The target, a YdhG-like domain-containing protein from Actinomycetes (possibly a single domain of it): MAEKPPDSVDEYLAAFPAEERAVLEEIRQTIRRAAPTAVESISYGMPTFSVQGHSLLYFAGWKHHVAVYAIPTMSPALEKELVNFRKAKDTLNFPLTRPMPYDLIDRLTRAVIDLRGSTQR

The starting binder, a nanobody: EVQLVESGGGLVQAGGSLRLFCAASGFNVSSYIMAWLRQAPGKRREWVADIIPMGFTDYADSVKDRFTISRDNAKNTVSLQMNSLKPEDTAIYFCARDKEPYFGPYDRDDDDDWYWGQGTQVTVSS

Predicted complex (target, then binder):
Amino acid sequence: MAEKPPDSVDEYLAAFPAEERAVLEEIRQTIRRAAPTAVESISYGMPTFSVQGHSLLYFAGWKHHVAVYAIPTMSPALEKELVNFRKAKDTLNFPLTRPMPYDLIDRLTRAVIDLRGSTQR
Amino acid sequence: EVQLVESGGGLVQAGGSLRLFCAASGFNVSSYIMAWLRQAPGKRREWVADIIPMGFTDYADSVKDRFTISRDNAKNTVSLQMNSLKPEDTAIYFCARDKEPYFGPYDRDDDDDWYWGQGTQVTVSS
């Protein structure tokens, strides 16, 4: 197995089986479309998106789900949609055994950008 | 040498609380995925909660909102606050550290992906 963290998101994704890799790639592209000014990198061994030097979110592939981290409590309406994915204060898990809700991830990403923008100004 | 020493287990009535502690040596708890797993009599060891190097946490559905994993980097310890305990929570609880899985899907249920300690018994009476 690899003895050091990946140097890029491409390298990170290459370590996954083809079906999971395709899902992670689509999540990556969904976040890119929702956050066109975000810079992607690797932090602590996982894909990271940042805006103006501040972390927006992280995601990681696990055996049975994709985790998305650094997602604070969102609006009541959005949290209602997130209720079955919210696992901890800042953690969402999206099961790989069910269709990945890319539209929800898109709206979530945009909501996090808006929240970060309002607190940065 | 990697060592994980659990403590804090005991007998408690249903609805009660316990706090488990894990003292780690030979590595920094902030550099690895740290976890709690448990094994009930006659059952497979199951993952309960983890905390990743960034500090984000995750929980099994059966313990979500009742258990809280936390980490003290200065003391090099991990703890598990267990509230609203149920008889079904009766098990030996193990502190665990990942075996450095930087790539590919990490399997929380694969015993070969963890180093773990001796465990501490938690017994919840009805």

The binder's second and third complementarity-determining loops, CDR2 and CDR3, covered most of the site. CDR2 lay against a largely aromatic patch formed by target Tyr44, Met46, Tyr58 and Tyr69, with hydrogen bonds to Thr91 and Asn93 alongside. CDR3 reached the target's N-terminal stretch from Glu3 to Pro6, as well as Phe16, Pro17, Trp62 and Lys63. In the binder's framework, Asp61 formed a salt bridge with target Lys87.

All structures and binding effects described here were computed, and none was measured. Residues are numbered sequentially along each chain, without an antibody numbering scheme.

## Mutant 1: positions 53, 59, 106 and 107

Introducing proline 53 to lysine, tyrosine 59 to arginine, tyrosine 106 to glutamate and aspartate 107 to lysine into the binder decreased its predicted affinity. Tyr106 had rested on target Trp62 and shared a backbone hydrogen bond with Lys63; Glu106 kept neither contact. Lys107 only grazed target Lys63, perhaps because like charges now met. Lys53 still lay against target Tyr44, while Arg59 traded packing on target Ala88 for a hydrogen bond to the backbone of Lys87. Gains elsewhere did not compensate, and the starting design remained the parent sequence.

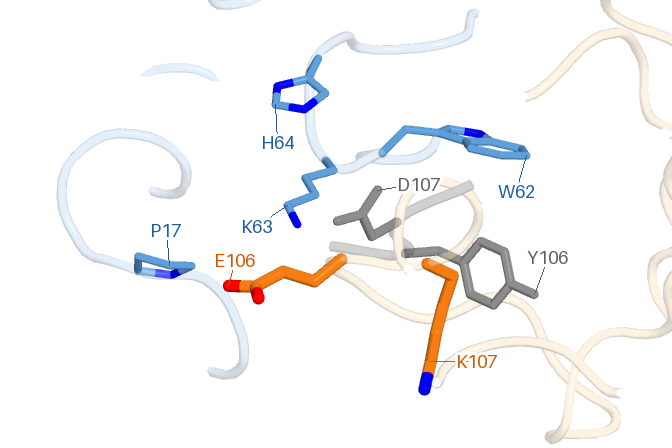
Aspartate 107 to lysine and tyrosine 106 to glutamate near target Trp62 and Lys63, with old side chains gray, new ones orange and target residues blue. Only one of the repeated predictions is pictured each time, with dashes for its possible hydrogen bonds; the discussion ignores those that don't recur across predictions.

## Mutant 2: positions 52 and 103

If isoleucine 52 was changed to asparagine and phenylalanine 103 to proline, binding was expected to be poorer. Ile52 had packed against target Met46 and Tyr69, a hydrophobic setting that the polar asparagine scarcely reached and probably suited less. Pro103 gave up the phenyl ring's contacts with target Lys4, Pro5 and Pro6, and only brushed Tyr12 and Ala15.

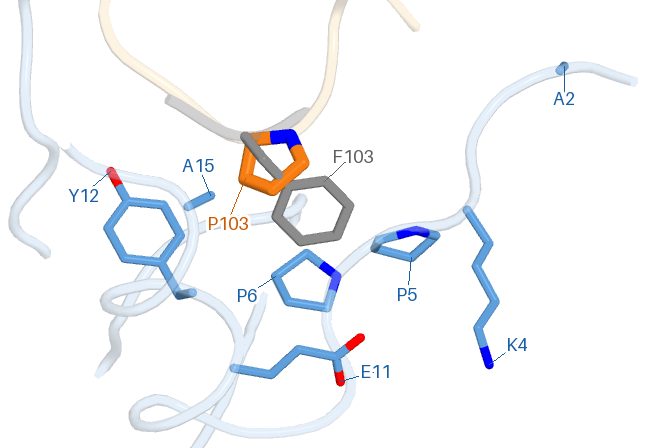
Phenylalanine 103 to proline, with target Lys4, Pro5, Pro6, Tyr12 and Ala15.

## Mutant 3: positions 54 and 57

With methionine 54 to tryptophan and threonine 57 to serine, predicted binding weakened sharply. Met54 had fitted among target Tyr44, Met46 and Tyr58, and the backbone of Thr57 had hydrogen-bonded to target Thr91. A rigid indole may have been too bulky for that space, but the mutant could not be placed reliably on the target, so the cause remained uncertain.

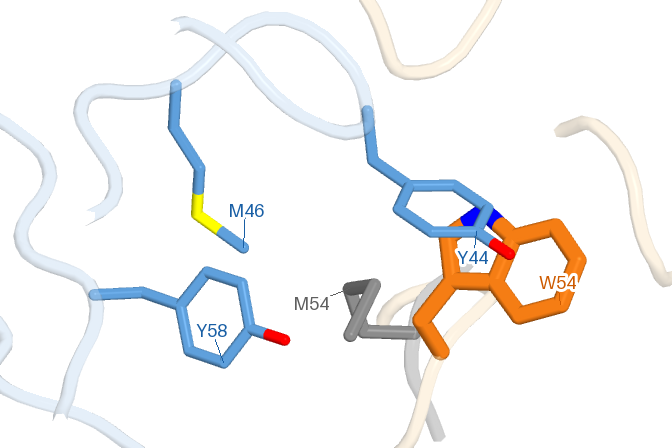
Methionine 54 to tryptophan, laid onto the parent's pose beside target Tyr44, Met46 and Tyr58.

## Mutant 4: positions 50 and 52

The mutant carrying aspartate 50 to tyrosine and isoleucine 52 to valine showed a large loss in computed affinity. Asp50 had skimmed target Trp62, where a tyrosine might have caused crowding, and the shorter valine offered less surface to target Met46 and Tyr69. No dependable bound structure emerged to test either idea.

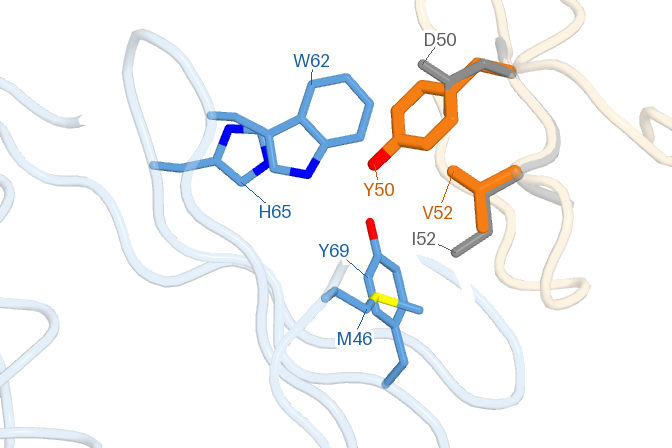
Isoleucine 52 to valine and aspartate 50 to tyrosine, superimposed on the parent's pose near target Met46, Trp62, His65 and Tyr69.

## Mutant 5: positions 103 and 108

Introducing phenylalanine 103 to methionine and arginine 108 to isoleucine greatly decreased the modelled affinity. Met103 still lay along the target's N-terminal stretch, and Ile108 met target Trp62 as the arginine had. The disturbance showed in other binder residues: Ile52 left target Met46, Tyr106 left target Trp62, and Tyr102 exchanged target Pro5 for Tyr44. These indirect losses may have contributed to the drop.

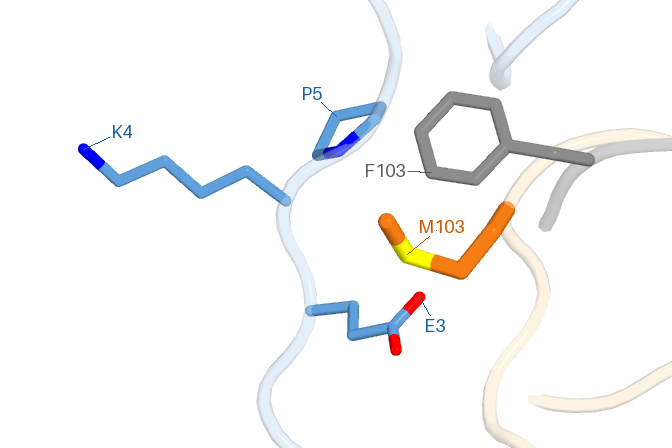
Phenylalanine 103 to methionine beside target Glu3, Lys4 and Pro5, with the parent laid onto the mutant's pose.

## Mutant 6: positions 52 and 102

If isoleucine 52 to asparagine was paired with tyrosine 102 to serine, binding was predicted to be far poorer. The binder's placement became uncertain. Tyr102 had covered target Glu3, Lys4 and Pro5, a span that serine could hardly match, while asparagine again replaced the hydrophobic partner of target Met46 and Tyr69. Both loops had probably lost packing at once.

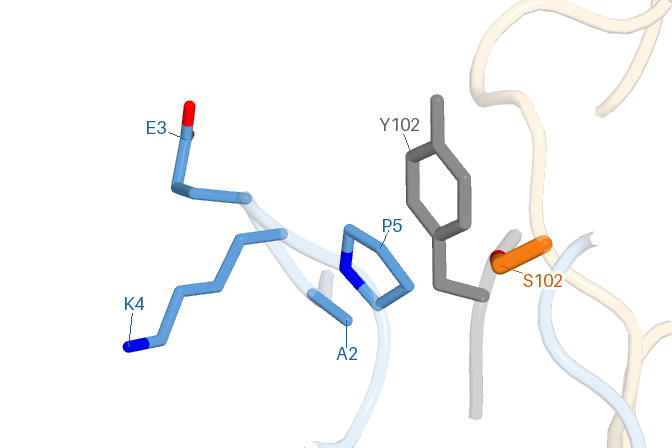
Tyrosine 102 to serine, with target Ala2, Glu3, Lys4 and Pro5.

## Mutant 7: positions 33 and 56

With isoleucine 33 to valine and phenylalanine 56 to leucine, computed binding weakened greatly, and no convincing complex was obtained. Ile33, in CDR1, had made only glancing contact with target Trp62, whereas Phe56 had nestled against target Tyr58, Tyr69, Ala70 and Asp90. Loss of that flat ring was the likelier cause, although the mutations were not tested separately.

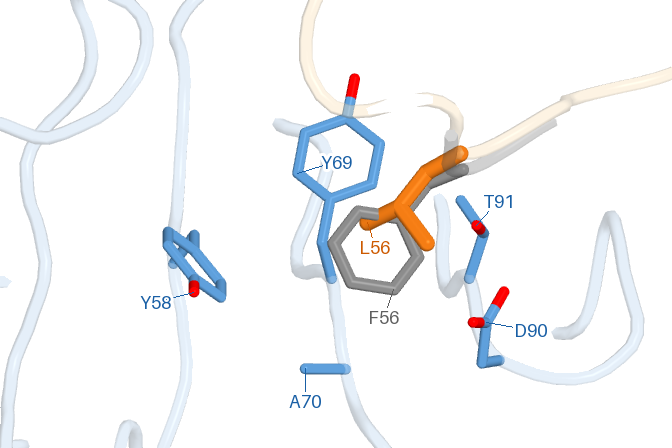
Phenylalanine 56 to leucine among target Tyr58, Tyr69, Ala70 and Asp90.

## Mutant 8: positions 53, 56, 102 and 103

The combination of proline 53 to glutamate, phenylalanine 56 to glycine, tyrosine 102 to arginine and phenylalanine 103 to histidine gave a large loss in predicted affinity. It put a charge where proline had met target Tyr44, deleted the ring beside target Tyr58 and Tyr69, and set more polar groups in place of those along the target's N-terminus. Too much nonpolar surface had plausibly gone, though the new contacts could not be assigned.

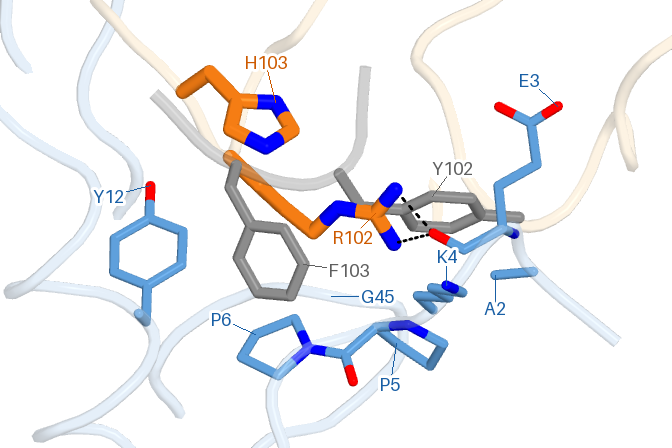
Tyrosine 102 to arginine and phenylalanine 103 to histidine, with target Ala2 through Pro6, Tyr12 and Gly45.

## Mutant 9: positions 57, 58, 104 and 105

Introducing threonine 57 to valine, aspartate 58 to leucine, glycine 104 to leucine and proline 105 to valine cut the predicted affinity steeply and left no trustworthy binding geometry. Thr57 had bonded to target Thr91 through its backbone, which valine could in principle do, but a leucine side chain could not replace the hydrogen bond from Asp58 to target Asn93. In CDR3, Gly104 had lain close to target Ala15, Phe16 and Gly61, and Pro105 against target Phe16, Pro17 and Trp62. Branched side chains may have distorted this segment.

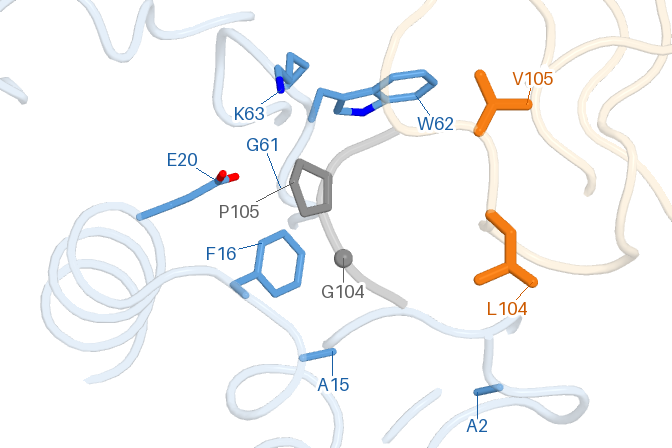
Proline 105 to valine and glycine 104 to leucine, laid onto the parent's pose near target Ala15, Phe16, Gly61 and Trp62.

## Mutant 10: positions 103 and 106

If phenylalanine 103 to proline was made together with tyrosine 106 to methionine, binding was expected to be better. Pro103 settled against target Ala2 and Ala15, in place of the phenylalanine's contacts with Lys4 through Pro6. Met106 preserved both the packing on target Trp62 and the backbone hydrogen bond with Lys63, which glutamate had lost. Because Pro103 also appeared in mutant 2, suspicion for that earlier loss fell on Asn52. This mutant became the parent sequence.

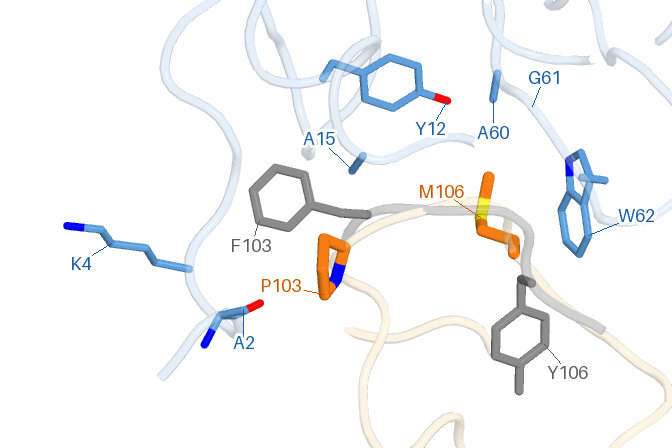
Phenylalanine 103 to proline and tyrosine 106 to methionine, with target Ala2, Lys4, Tyr12, Ala15 and Trp62.

## Mutant 11: positions 52 and 54

With isoleucine 52 to leucine and methionine 54 to proline, modelled binding improved, although both positions touched less of the target. Ile52 had met target Met46, Trp62 and Tyr69, and leucine kept only Tyr69. Pro54 retained target Tyr44 but released Met46 and Tyr58.

Meanwhile, binder Phe56 and Pro103 took up contact with target Met46, and Tyr102 gained a hydrogen bond to the backbone of target Lys4. Binder Pro105 lost target Pro17 and Trp62, and binder Lys64 lost a hydrogen bond to the backbone of target Arg86. The repacking, or a CDR2 stiffened by proline, may have accounted for the gain. Both mutations entered the parent sequence.

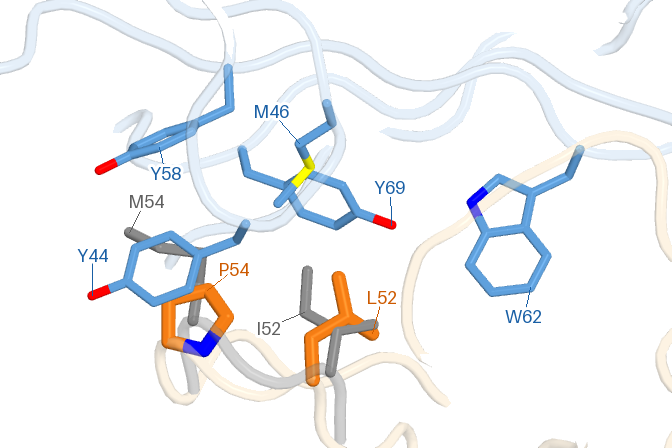
Isoleucine 52 to leucine and methionine 54 to proline, with target Tyr44, Met46, Tyr58, Trp62 and Tyr69.

## Mutant 12: positions 105 and 110

The mutant bearing proline 105 to tyrosine and aspartate 110 to serine showed a loss in computed affinity. Where proline had packed only against target Phe16, tyrosine also reached Pro17, Glu20 and Lys63, and binder Ile33 settled onto target Trp62. Position 110 had no lasting contact before or after. The contacts did not explain the loss.

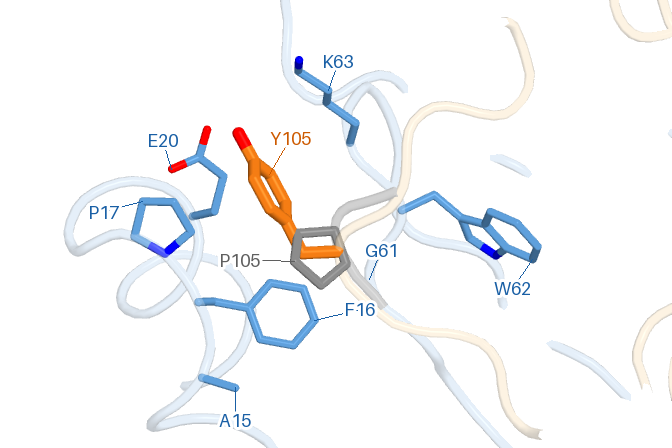
Proline 105 to tyrosine beside target Phe16, Pro17, Glu20 and Lys63.

## Mutant 13: positions 105 and 111

Introducing proline 105 to tyrosine with aspartate 111 to glutamate decreased the predicted affinity. Tyr105 made the same broad contacts and added a backbone hydrogen bond with target Gly61, while neither acid at position 111 engaged the target steadily. Again the contacts offered no reason for the decline.

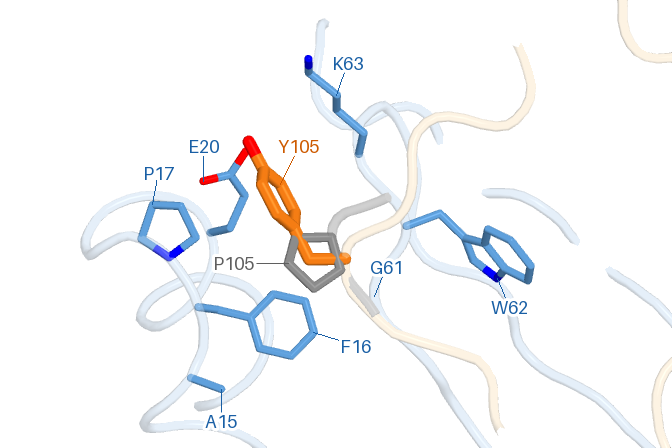
Proline 105 to tyrosine, with target Phe16, Pro17, Glu20, Gly61 and Lys63.

## Mutant 14: positions 103 and 105

If proline 103 was changed to threonine and proline 105 to leucine, binding was predicted to be poorer. In the parent sequence, Pro103 had come to rest on target Met46, Ala60 and Trp62, and threonine held none of them. Binder Tyr102 also lost its hydrogen bond to target Lys4. These losses, perhaps with a more flexible loop, apparently outweighed the gains: Leu105 added target Trp62 to Phe16, Pro53 regained target Tyr44, and Asp58 formed a salt bridge with target Lys87.

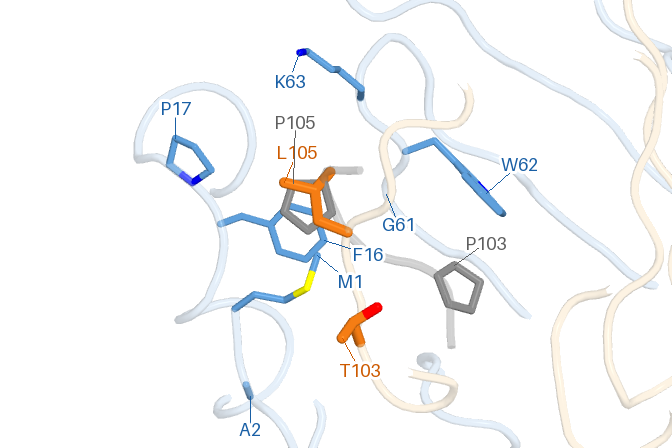
Proline 105 to leucine and proline 103 to threonine near target Phe16, Pro17, Gly61 and Trp62.

## Mutant 15: positions 98, 104, 105 and 113

With aspartate 98 to alanine, glycine 104 to serine, proline 105 to tyrosine and aspartate 113 to tyrosine, predicted binding improved. Tyr105 extended beyond target Phe16 to Pro17, Glu20 and Lys63, and its backbone bonded to target Gly61, as that of Gly104 had done. Ser104 touched the target only lightly. Binder Leu52 gained target Met46, Pro53 gained target Tyr44, and Tyr102 moved from target Lys4 to Tyr12.

Positions 98 and 113 made no persistent contact in either form. Since Tyr105 had twice appeared in poorer mutants, its companions evidently mattered, possibly by reshaping CDR3 or reducing its negative charge. No single mutation could be credited, and all four were kept.

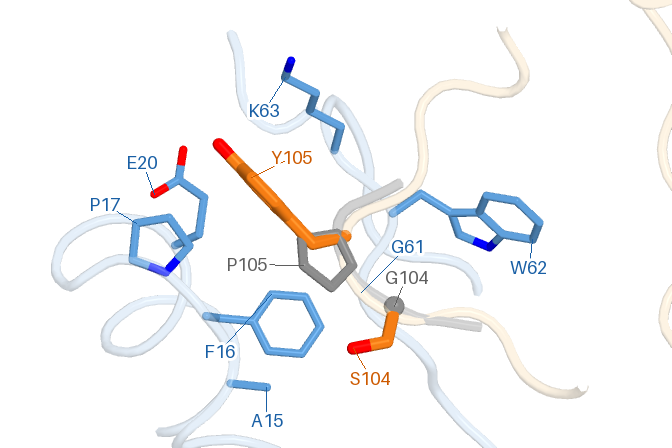
Proline 105 to tyrosine and glycine 104 to serine, with target Ala15, Phe16, Pro17, Glu20, Gly61 and Lys63.

## What the target asked of a binder

Mutant 15, which also carried the mutations of mutants 10 and 11, was the best design overall. Its interface was modelled with confidence, and it was predicted to bind far better than the starting nanobody.

Its sequence: EVQLVESGGGLVQAGGSLRLFCAASGFNVSSYIMAWLRQAPGKRREWVADILPPGFTDYADSVKDRFTISRDNAKNTVSLQMNSLKPEDTAIYFCARAKEPYPSYMDRDDDDYWYWGQGTQVTVSS

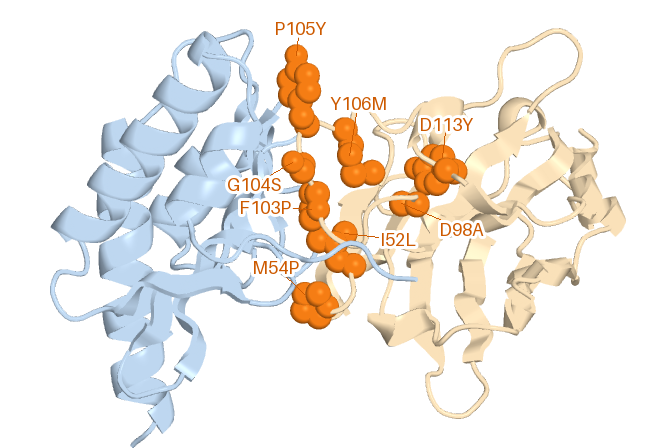
The whole final complex, with the target pale blue, the binder pale orange and the side chains that differ from the start as orange spheres.

In CDR2, the predictions favored nonpolar packing against the target's aromatic patch: leucine at 52 against Met46 and Tyr69, prolines at 53 and 54 against Tyr44, and phenylalanine at 56 against Tyr58 and Tyr69. A polar rim accompanied this core, with binder Thr57, Asp58, Tyr59 and Asp61 bonding to target Lys87, Thr91 and Asn93.

In CDR3, they favored tyrosine at 102 against target Pro5, Pro6 and Tyr12, and proline at 103 against target Met46, Ala60 and Trp62. Position 106 suited a hydrophobic residue such as methionine, which lay on target Trp62 alongside binder Arg108 and kept the backbone bond to target Lys63. Binder Asp107 paired with the charge of that lysine. Tyrosine at 105 was favored only alongside the changes at 98, 104 and 113.

The predictions went against mutants that made position 52 polar, put bulky rings at 50 or 54, removed the rings at 56 or 102, or placed glutamate at 106 with lysine at 107. Each of these came with other mutations, so the warnings applied to combinations. Broader contact by a single side chain was not enough to ensure better predicted binding.